# Fitting an antibody to an anti-sigma factor antagonist

How do you bind a surface that mixes greasy side chains with charged ones? Covering hydrocarbon can pay, but stripping water from a charge is costly unless a partner takes its place. That was the problem posed by the helices and loops of our target, an anti-sigma factor antagonist from Spirochaetota.

Here is the target: MEYHIEERKDVIIIYCQERLDINSSWSLEEEVMEKIDKNFKYFVFEFTNTQYISSSGIRVIVSTHNKLKSRGGALYLANPSDSVRVILKLVELEGILNIVDSLETALNAINEKRK

And the starting antibody Fv: VH: QVQLPESGPRLVKPSETLSLTCSVSGESISSIDYIWTWIRQHPGKGLEWIGNIDLFGGTSYSPSLKTRLTISIDTSKNQFYLRLNSATAADTAVYYCARLIETEEEDGTKALYMDVWGQGTTVTVSS VL: DIVMTQSPLSLPVTPGEPASISCRSSQSLQSKSGITRLDWYLQKPGQSPQLLIYLASKRFSGVPDRFSGSGSGTYFTLKISRVEAEDVGVYYCMQLLQQPLTFGQGTKVEIK

A model of the two together, with the target as the first chain:
Amino acid sequence: MEYHIEERKDVIIIYCQERLDINSSWSLEEEVMEKIDKNFKYFVFEFTNTQYISSSGIRVIVSTHNKLKSRGGALYLANPSDSVRVILKLVELEGILNIVDSLETALNAINEKRK
Amino acid sequence: QVQLPESGPRLVKPSETLSLTCSVSGESISSIDYIWTWIRQHPGKGLEWIGNIDLFGGTSYSPSLKTRLTISIDTSKNQFYLRLNSATAADTAVYYCARLIETEEEDGTKALYMDVWGQGTTVTVSS
Amino acid sequence: DIVMTQSPLSLPVTPGEPASISCRSSQSLQSKSGITRLDWYLQKPGQSPQLLIYLASKRFSGVPDRFSGSGSGTYFTLKISRVEAEDVGVYYCMQLLQQPLTFGQGTKVEIK
């Protein structure tokens, strides 16, 4: 399973597929861990095309959020659909995660976080 | 203590639908840590993964069964289900439900394993 | 699909002696991040399978330390340092690297 990944300076942008099902979630975590091992600490998950997130996908989001936070970094979730927001609300994460309405907003927030 | 009893008819006629229930007891089925799994074992043979489902109803199916297979979940009843259409004698097996857990070791390594299994229920497909 | 092949398929043992079971996968079970996704299960006569080993080498809680797992890539071994009568049954390796999840054929361990 292959992800479209863009590196802009020290930010990793991962463009997620239509469904973040169990297999694709396992693949996403592998990509994230590889980049964390290379000392990246700012990530954006781009959800423009994503309509579903599995339990495995939620676990990857939470694990990535926590791991990056402990290292002084951040994860942003950009452009979640209404259906993805419903799932995030059901698991009570909507108020905890950094959710933004555009990739540009995420990049600007990361720039402010760097000093 | 978590238990996963399977239930359903023990005898199914050819061409009919095989239907089983896994009742989760001792905890809630609604957890992002768990993937709810069906596995079967043909007489005198090994284990075969059938498919799984998460708390949101997302499924994965064995390619060999996918066209006949439906797995579903009812979180309000704390149950998940197996339906296998157009049953044949080749579907005769012991059917297990199991919990696949996603967790982390102390060093951060992601672990996957099936820690809780049901007792199994034998289904015979015969005239 | 990842094919899992066990050897031997039948293993008669004498209590107190060691036993070894091998498992081979048709492709590497090591993830991109270096994690090996292999489990070992024991199905005792008349019982459901129970977990022994995960991550190729980690003993599950409550599993006696006479059980050990090793291996990487495509070749894995389960060892029982001193077989006891309660260890009889069918041992399965299982890969969890990708779906469909797949098991080896099983190795029947029995007292000779």

All structures and outcomes were computed, not measured. H: and L: mark the antibody's heavy and light chains, each numbered sequentially; unprefixed residues belong to the target. The parent sequence means the best design so far.

## H:K110R

We began with H:K110R, whose predicted affinity stayed level with the parent sequence. In CDR-H3, H:Lys110 had lain against Glu29 and formed a salt bridge. Arginine did both, so one cation apparently served as well as the other. We kept lysine.

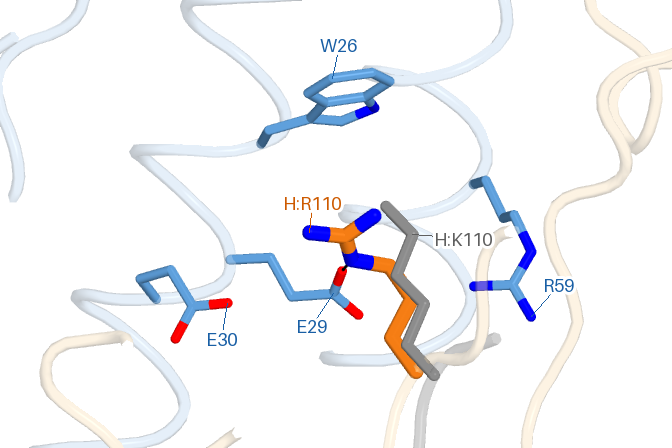
H:K110R near Trp26, Glu29, Glu30 and Arg59, with the old side chain gray, the new one orange and the target blue. Each close-up shows one of several predicted models, with close polar atoms joined by dashes; a bond that most other predictions lack is treated as absent in the text.

## H:D54F/L:R37S

For H:D54F/L:R37S, modelled binding was far worse. H:Asp54 in CDR-H2 had hydrogen-bonded to Tyr52 and the Ser55 backbone, while L:Arg37 in CDR-L1 only grazed Glu30. The variant had no reliable pose. Phenylalanine cannot make those bonds, a plausible cause, but either edit could have contributed.

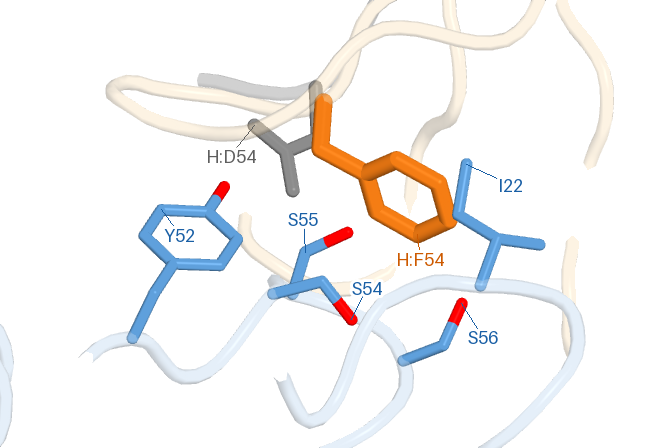
H:D54F laid onto the earlier pose, beside Ile22, Tyr52, Ser54, Ser55 and Ser56.

## L:L97Y

The predicted consequence of L:L97Y was preserved binding. This CDR-L3 residue brushed Trp26 as leucine and Asn23 as tyrosine, probably too peripheral to matter. Even the loss of hydrogen bonds between L:Ser33 and Glu30 brought no evident penalty. Leucine stayed.

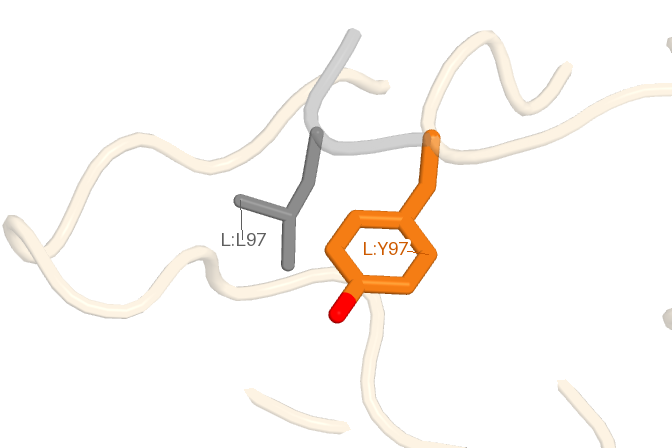
L:L97Y, with no target residue close enough to draw.

## H:K110W

With H:K110W introduced, binding was expected to stay about the same. Tryptophan replaced the Glu29 salt bridge with a hydrogen bond and rested against both Glu29 and Arg59. So a positive charge seemed optional here, though we again kept lysine.

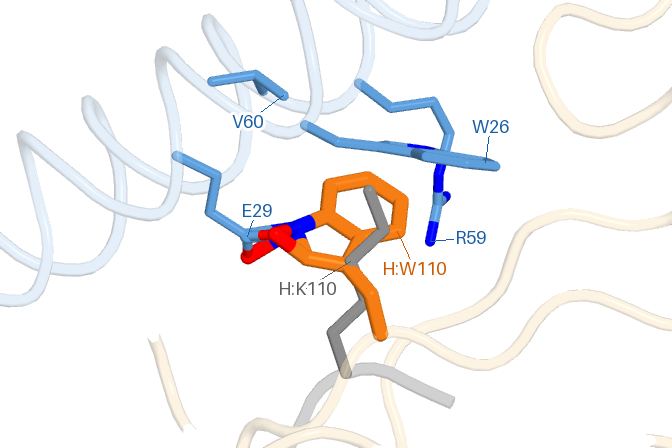
H:K110W among Trp26, Glu29, Arg59 and Val60.

## H:D54E/H:T103S

In predicted binding, H:D54E/H:T103S was unchanged. Glutamate retained the hydrogen bonds to Tyr52 and the Ser55 backbone, added another to Ser55 and reached Ile22. Position H:103, in CDR-H3, skimmed Arg59 either way. A longer carboxylate apparently fitted, but neither edit went forward.

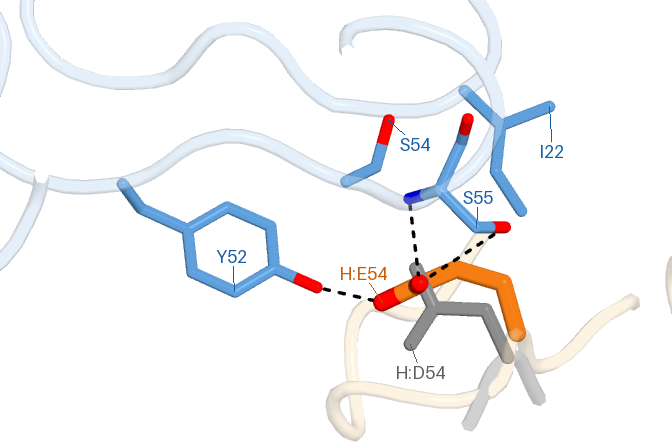
H:D54E beside Ile22, Tyr52, Ser54 and Ser55.

## L:Q99L

The L:Q99L variant's computed affinity rose above that of the parent sequence. In CDR-L3, glutamine had contacted Asn23 and hydrogen-bonded to it through the backbone. Leucine kept both interactions and also nestled against Ile22 and Trp26, whose nonpolar surfaces presumably suited it better than an amide. This became the parent sequence.

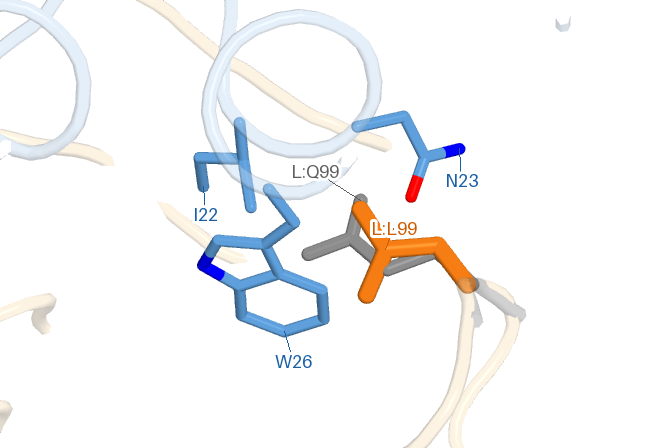
L:Q99L with Ile22, Asn23 and Trp26.

## H:D33Y/H:F56H

For H:D33Y/H:F56H, the predicted interaction was much poorer. In CDR-H1, tyrosine still touched Arg59 but gave up the aspartate's salt bridge. In CDR-H2, histidine kept most of the phenylalanine's neighbours, including Ile87, but lost Val91. H:Glu102 also let go of Trp26 and Ser56. Either the missing charge or a more polar ring on a greasy patch could have been responsible.

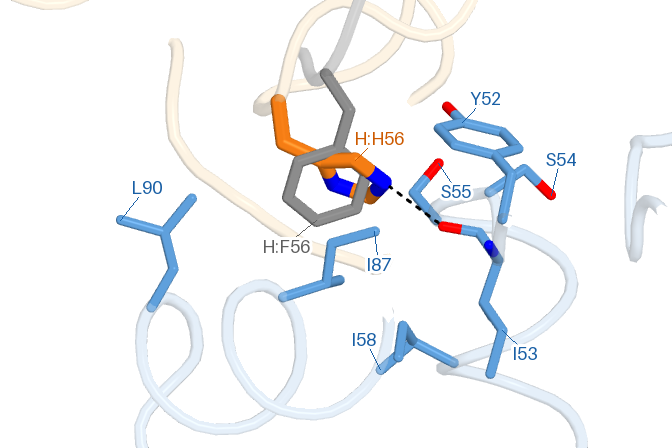
H:F56H near Tyr52, Ser54, Ser55, Ile58, Ile87 and Leu90.

## H:I32F/H:N52M

The modelled effect of H:I32F/H:N52M was weakened binding. Phenylalanine in CDR-H1 traded Arg59 for Val91. Methionine in CDR-H2 pressed against Ile22 and Trp26, where asparagine had scarcely reached Ile22. Meanwhile, L:Leu99 lost Ile22 and its backbone bond to Asn23. Perhaps the added bulk displaced a useful neighbour, though we could not separate the edits.

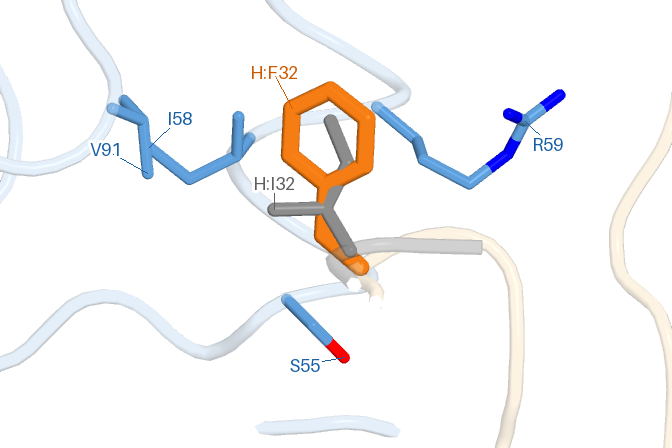
H:I32F with Ser55, Ile58, Arg59 and Val91.

## H:Y34A/H:F56Y

Once H:Y34A/H:F56Y went in, binding was predicted to weaken sharply, and no trustworthy pose emerged. H:Tyr34 in CDR-H1 had hardly met Ser55, whereas H:Phe56 had sat against Ile87 and Val91. A hydroxyl might have been unwelcome there, or removing the H:Tyr34 ring might have unsettled its loop.

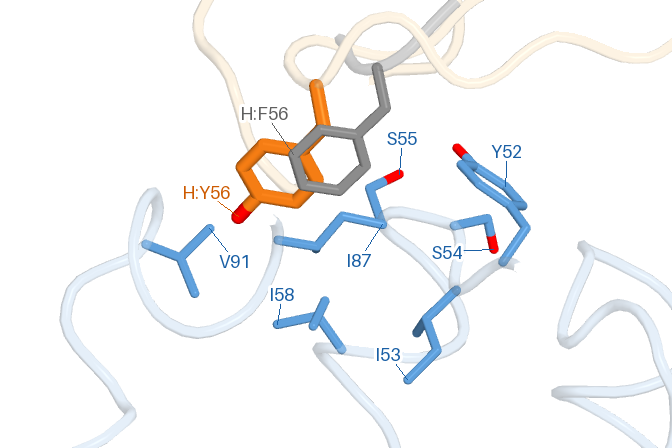
H:F56Y near Tyr52, Ser54, Ser55, Ile58, Ile87 and Val91.

## L:L99Y

As for L:L99Y, computed binding was impaired. Tyrosine held on to Ile22 alone, losing Trp26 and Asn23, backbone bond included. The ring was probably too large to sit as leucine had.

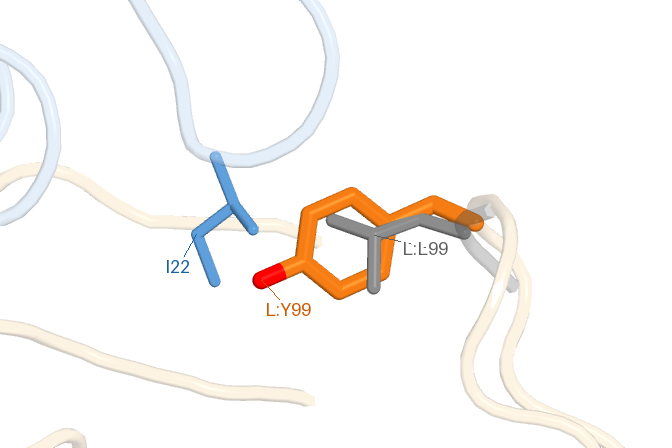
L:L99Y beside Ile22, with the old binder laid onto the new pose.

## H:D54N

The H:D54N variant's predicted affinity sank far below that of the parent sequence, leaving no dependable pose. Notice that asparagine is nearly aspartate's shape, but neutral, with one acceptor oxygen replaced by a donor group. Since glutamate had been tolerated, the inference was that the site around Ser55 preferred a carboxylate.

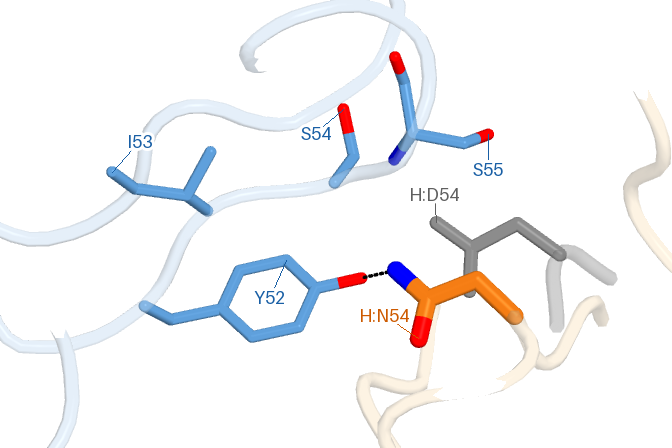
H:D54N with Tyr52, Ile53, Ser54 and Ser55.

## H:G58F/H:E102D

For H:G58F/H:E102D, modelled binding came out better. In CDR-H2, glycine had offered only a backbone hydrogen bond to Tyr52; phenylalanine instead spread across Arg19, Asp21, Tyr52, Ile53 and Ser54. In CDR-H3, the shorter aspartate gave up hydrogen bonds to Trp26, Ser56 and Arg59 but formed an Arg59 salt bridge.

H:Asp54 exchanged its Tyr52 bond for another to Ser55, and L:Leu99 left Trp26. Broader packing, charge pairing or both could explain the gain. The two edits entered the parent sequence together.

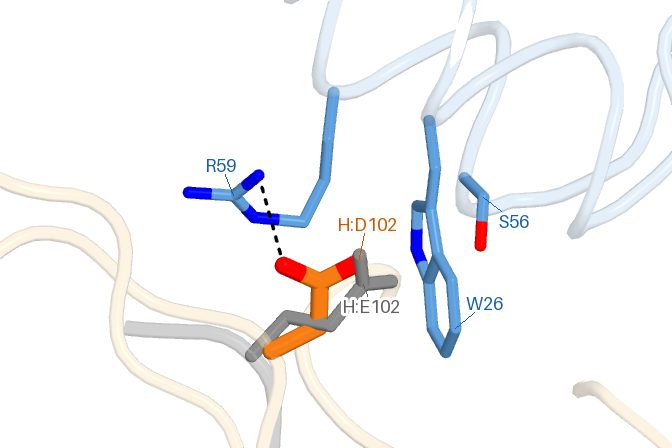
H:E102D with Trp26, Ser56 and Arg59.

## L:Q98L/L:L99K

The expected result of L:Q98L/L:L99K was greatly weakened binding. Position L:98 remained at the fringe in CDR-L3. Lysine at L:99 found a salt bridge with Asp21 but abandoned Ile22 and Asn23. An ion pair was probably poor compensation for leucine's fit, although the other edit may have shared the blame.

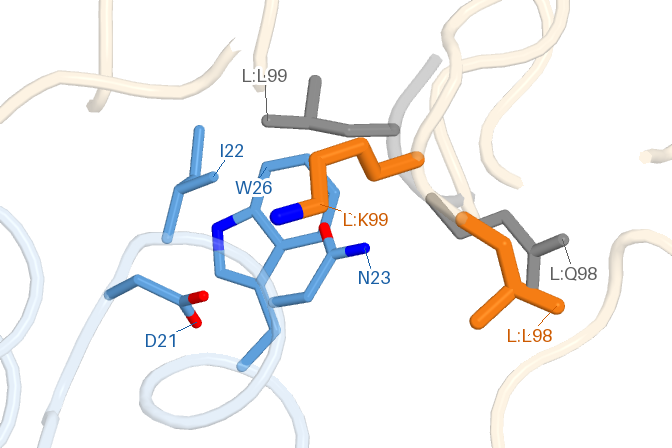
L:Q98L/L:L99K near Asp21, Ile22, Asn23 and Trp26.

## L:Q98E

With L:Q98E in place, binding was predicted to hold about steady. Glutamate, like glutamine, just brushed Asn23 and Trp26, so its charge likely stayed in water. The parent sequence stood.

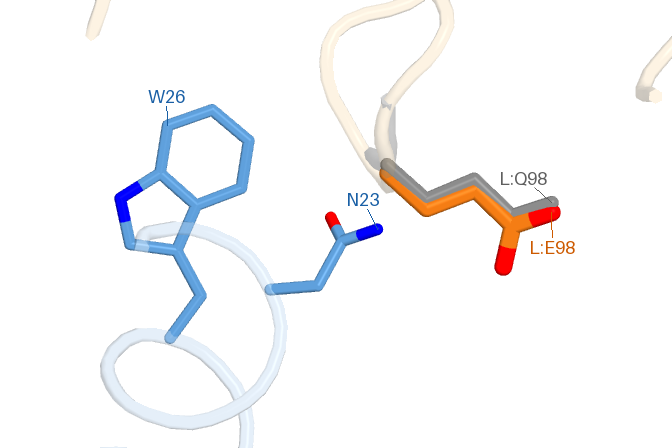
L:Q98E near Asn23 and Trp26.

## H:G108S

In computed binding, H:G108S was essentially unchanged. This CDR-H3 position made only glancing contact with Lys67 before and after, apparently giving serine little to do. We kept glycine.

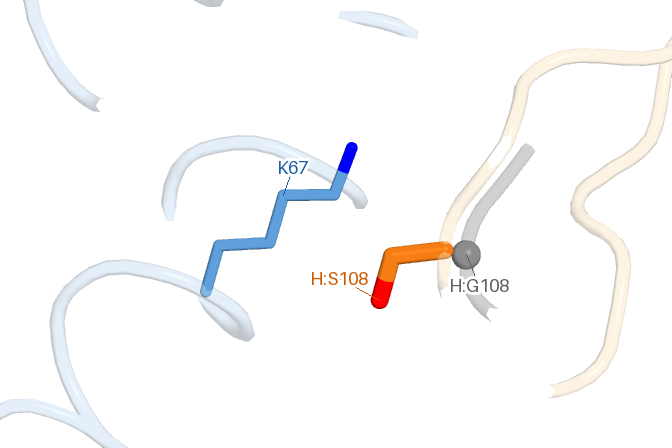
H:G108S near Lys67.

## What the target asked for

The best design carried L:Q99L, H:G58F and H:E102D. It had a confidently modelled interface and was predicted to bind far better than the start.

Its sequence was: VH: QVQLPESGPRLVKPSETLSLTCSVSGESISSIDYIWTWIRQHPGKGLEWIGNIDLFGFTSYSPSLKTRLTISIDTSKNQFYLRLNSATAADTAVYYCARLIDTEEEDGTKALYMDVWGQGTTVTVSS VL: DIVMTQSPLSLPVTPGEPASISCRSSQSLQSKSGITRLDWYLQKPGQSPQLLIYLASKRFSGVPDRFSGSGSGTYFTLKISRVEAEDVGVYYCMQLLQLPLTFGQGTKVEIK

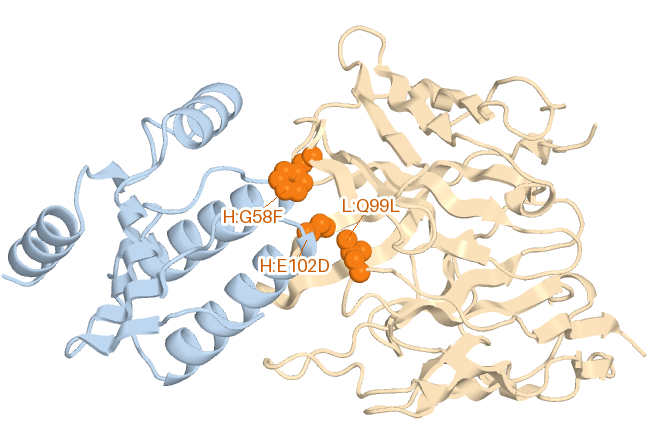
The final complex, target pale blue and binder pale orange, with side chains that differ from the start as orange spheres.

So what did the predictions favor? First came a carboxylate at H:54 facing Ser55, and a compact hydrophobe at L:99 against Ile22, with its backbone bonded to Asn23. They also favored, as a pair, phenylalanine at H:58 over the Tyr52 loop and aspartate at H:102 opposite Arg59.

H:Phe56 covered Ile58, Ile87, Leu90 and Val91, and looked worth keeping, though it was never edited alone. Untested contacts came from H:Leu112 on Trp26, and from L:Ser31, L:Lys32 and L:Ser33 along the acidic stretch of Glu30, Glu31 and Glu34. There was latitude at H:110, L:97, L:98 and H:108.

The predictions argued against removing the charge at H:54 or placing tyrosine at L:99. With less certainty, because those edits came in pairs, they discouraged lysine at L:99, polar rings at H:56, and enlarging H:32 and H:52 together.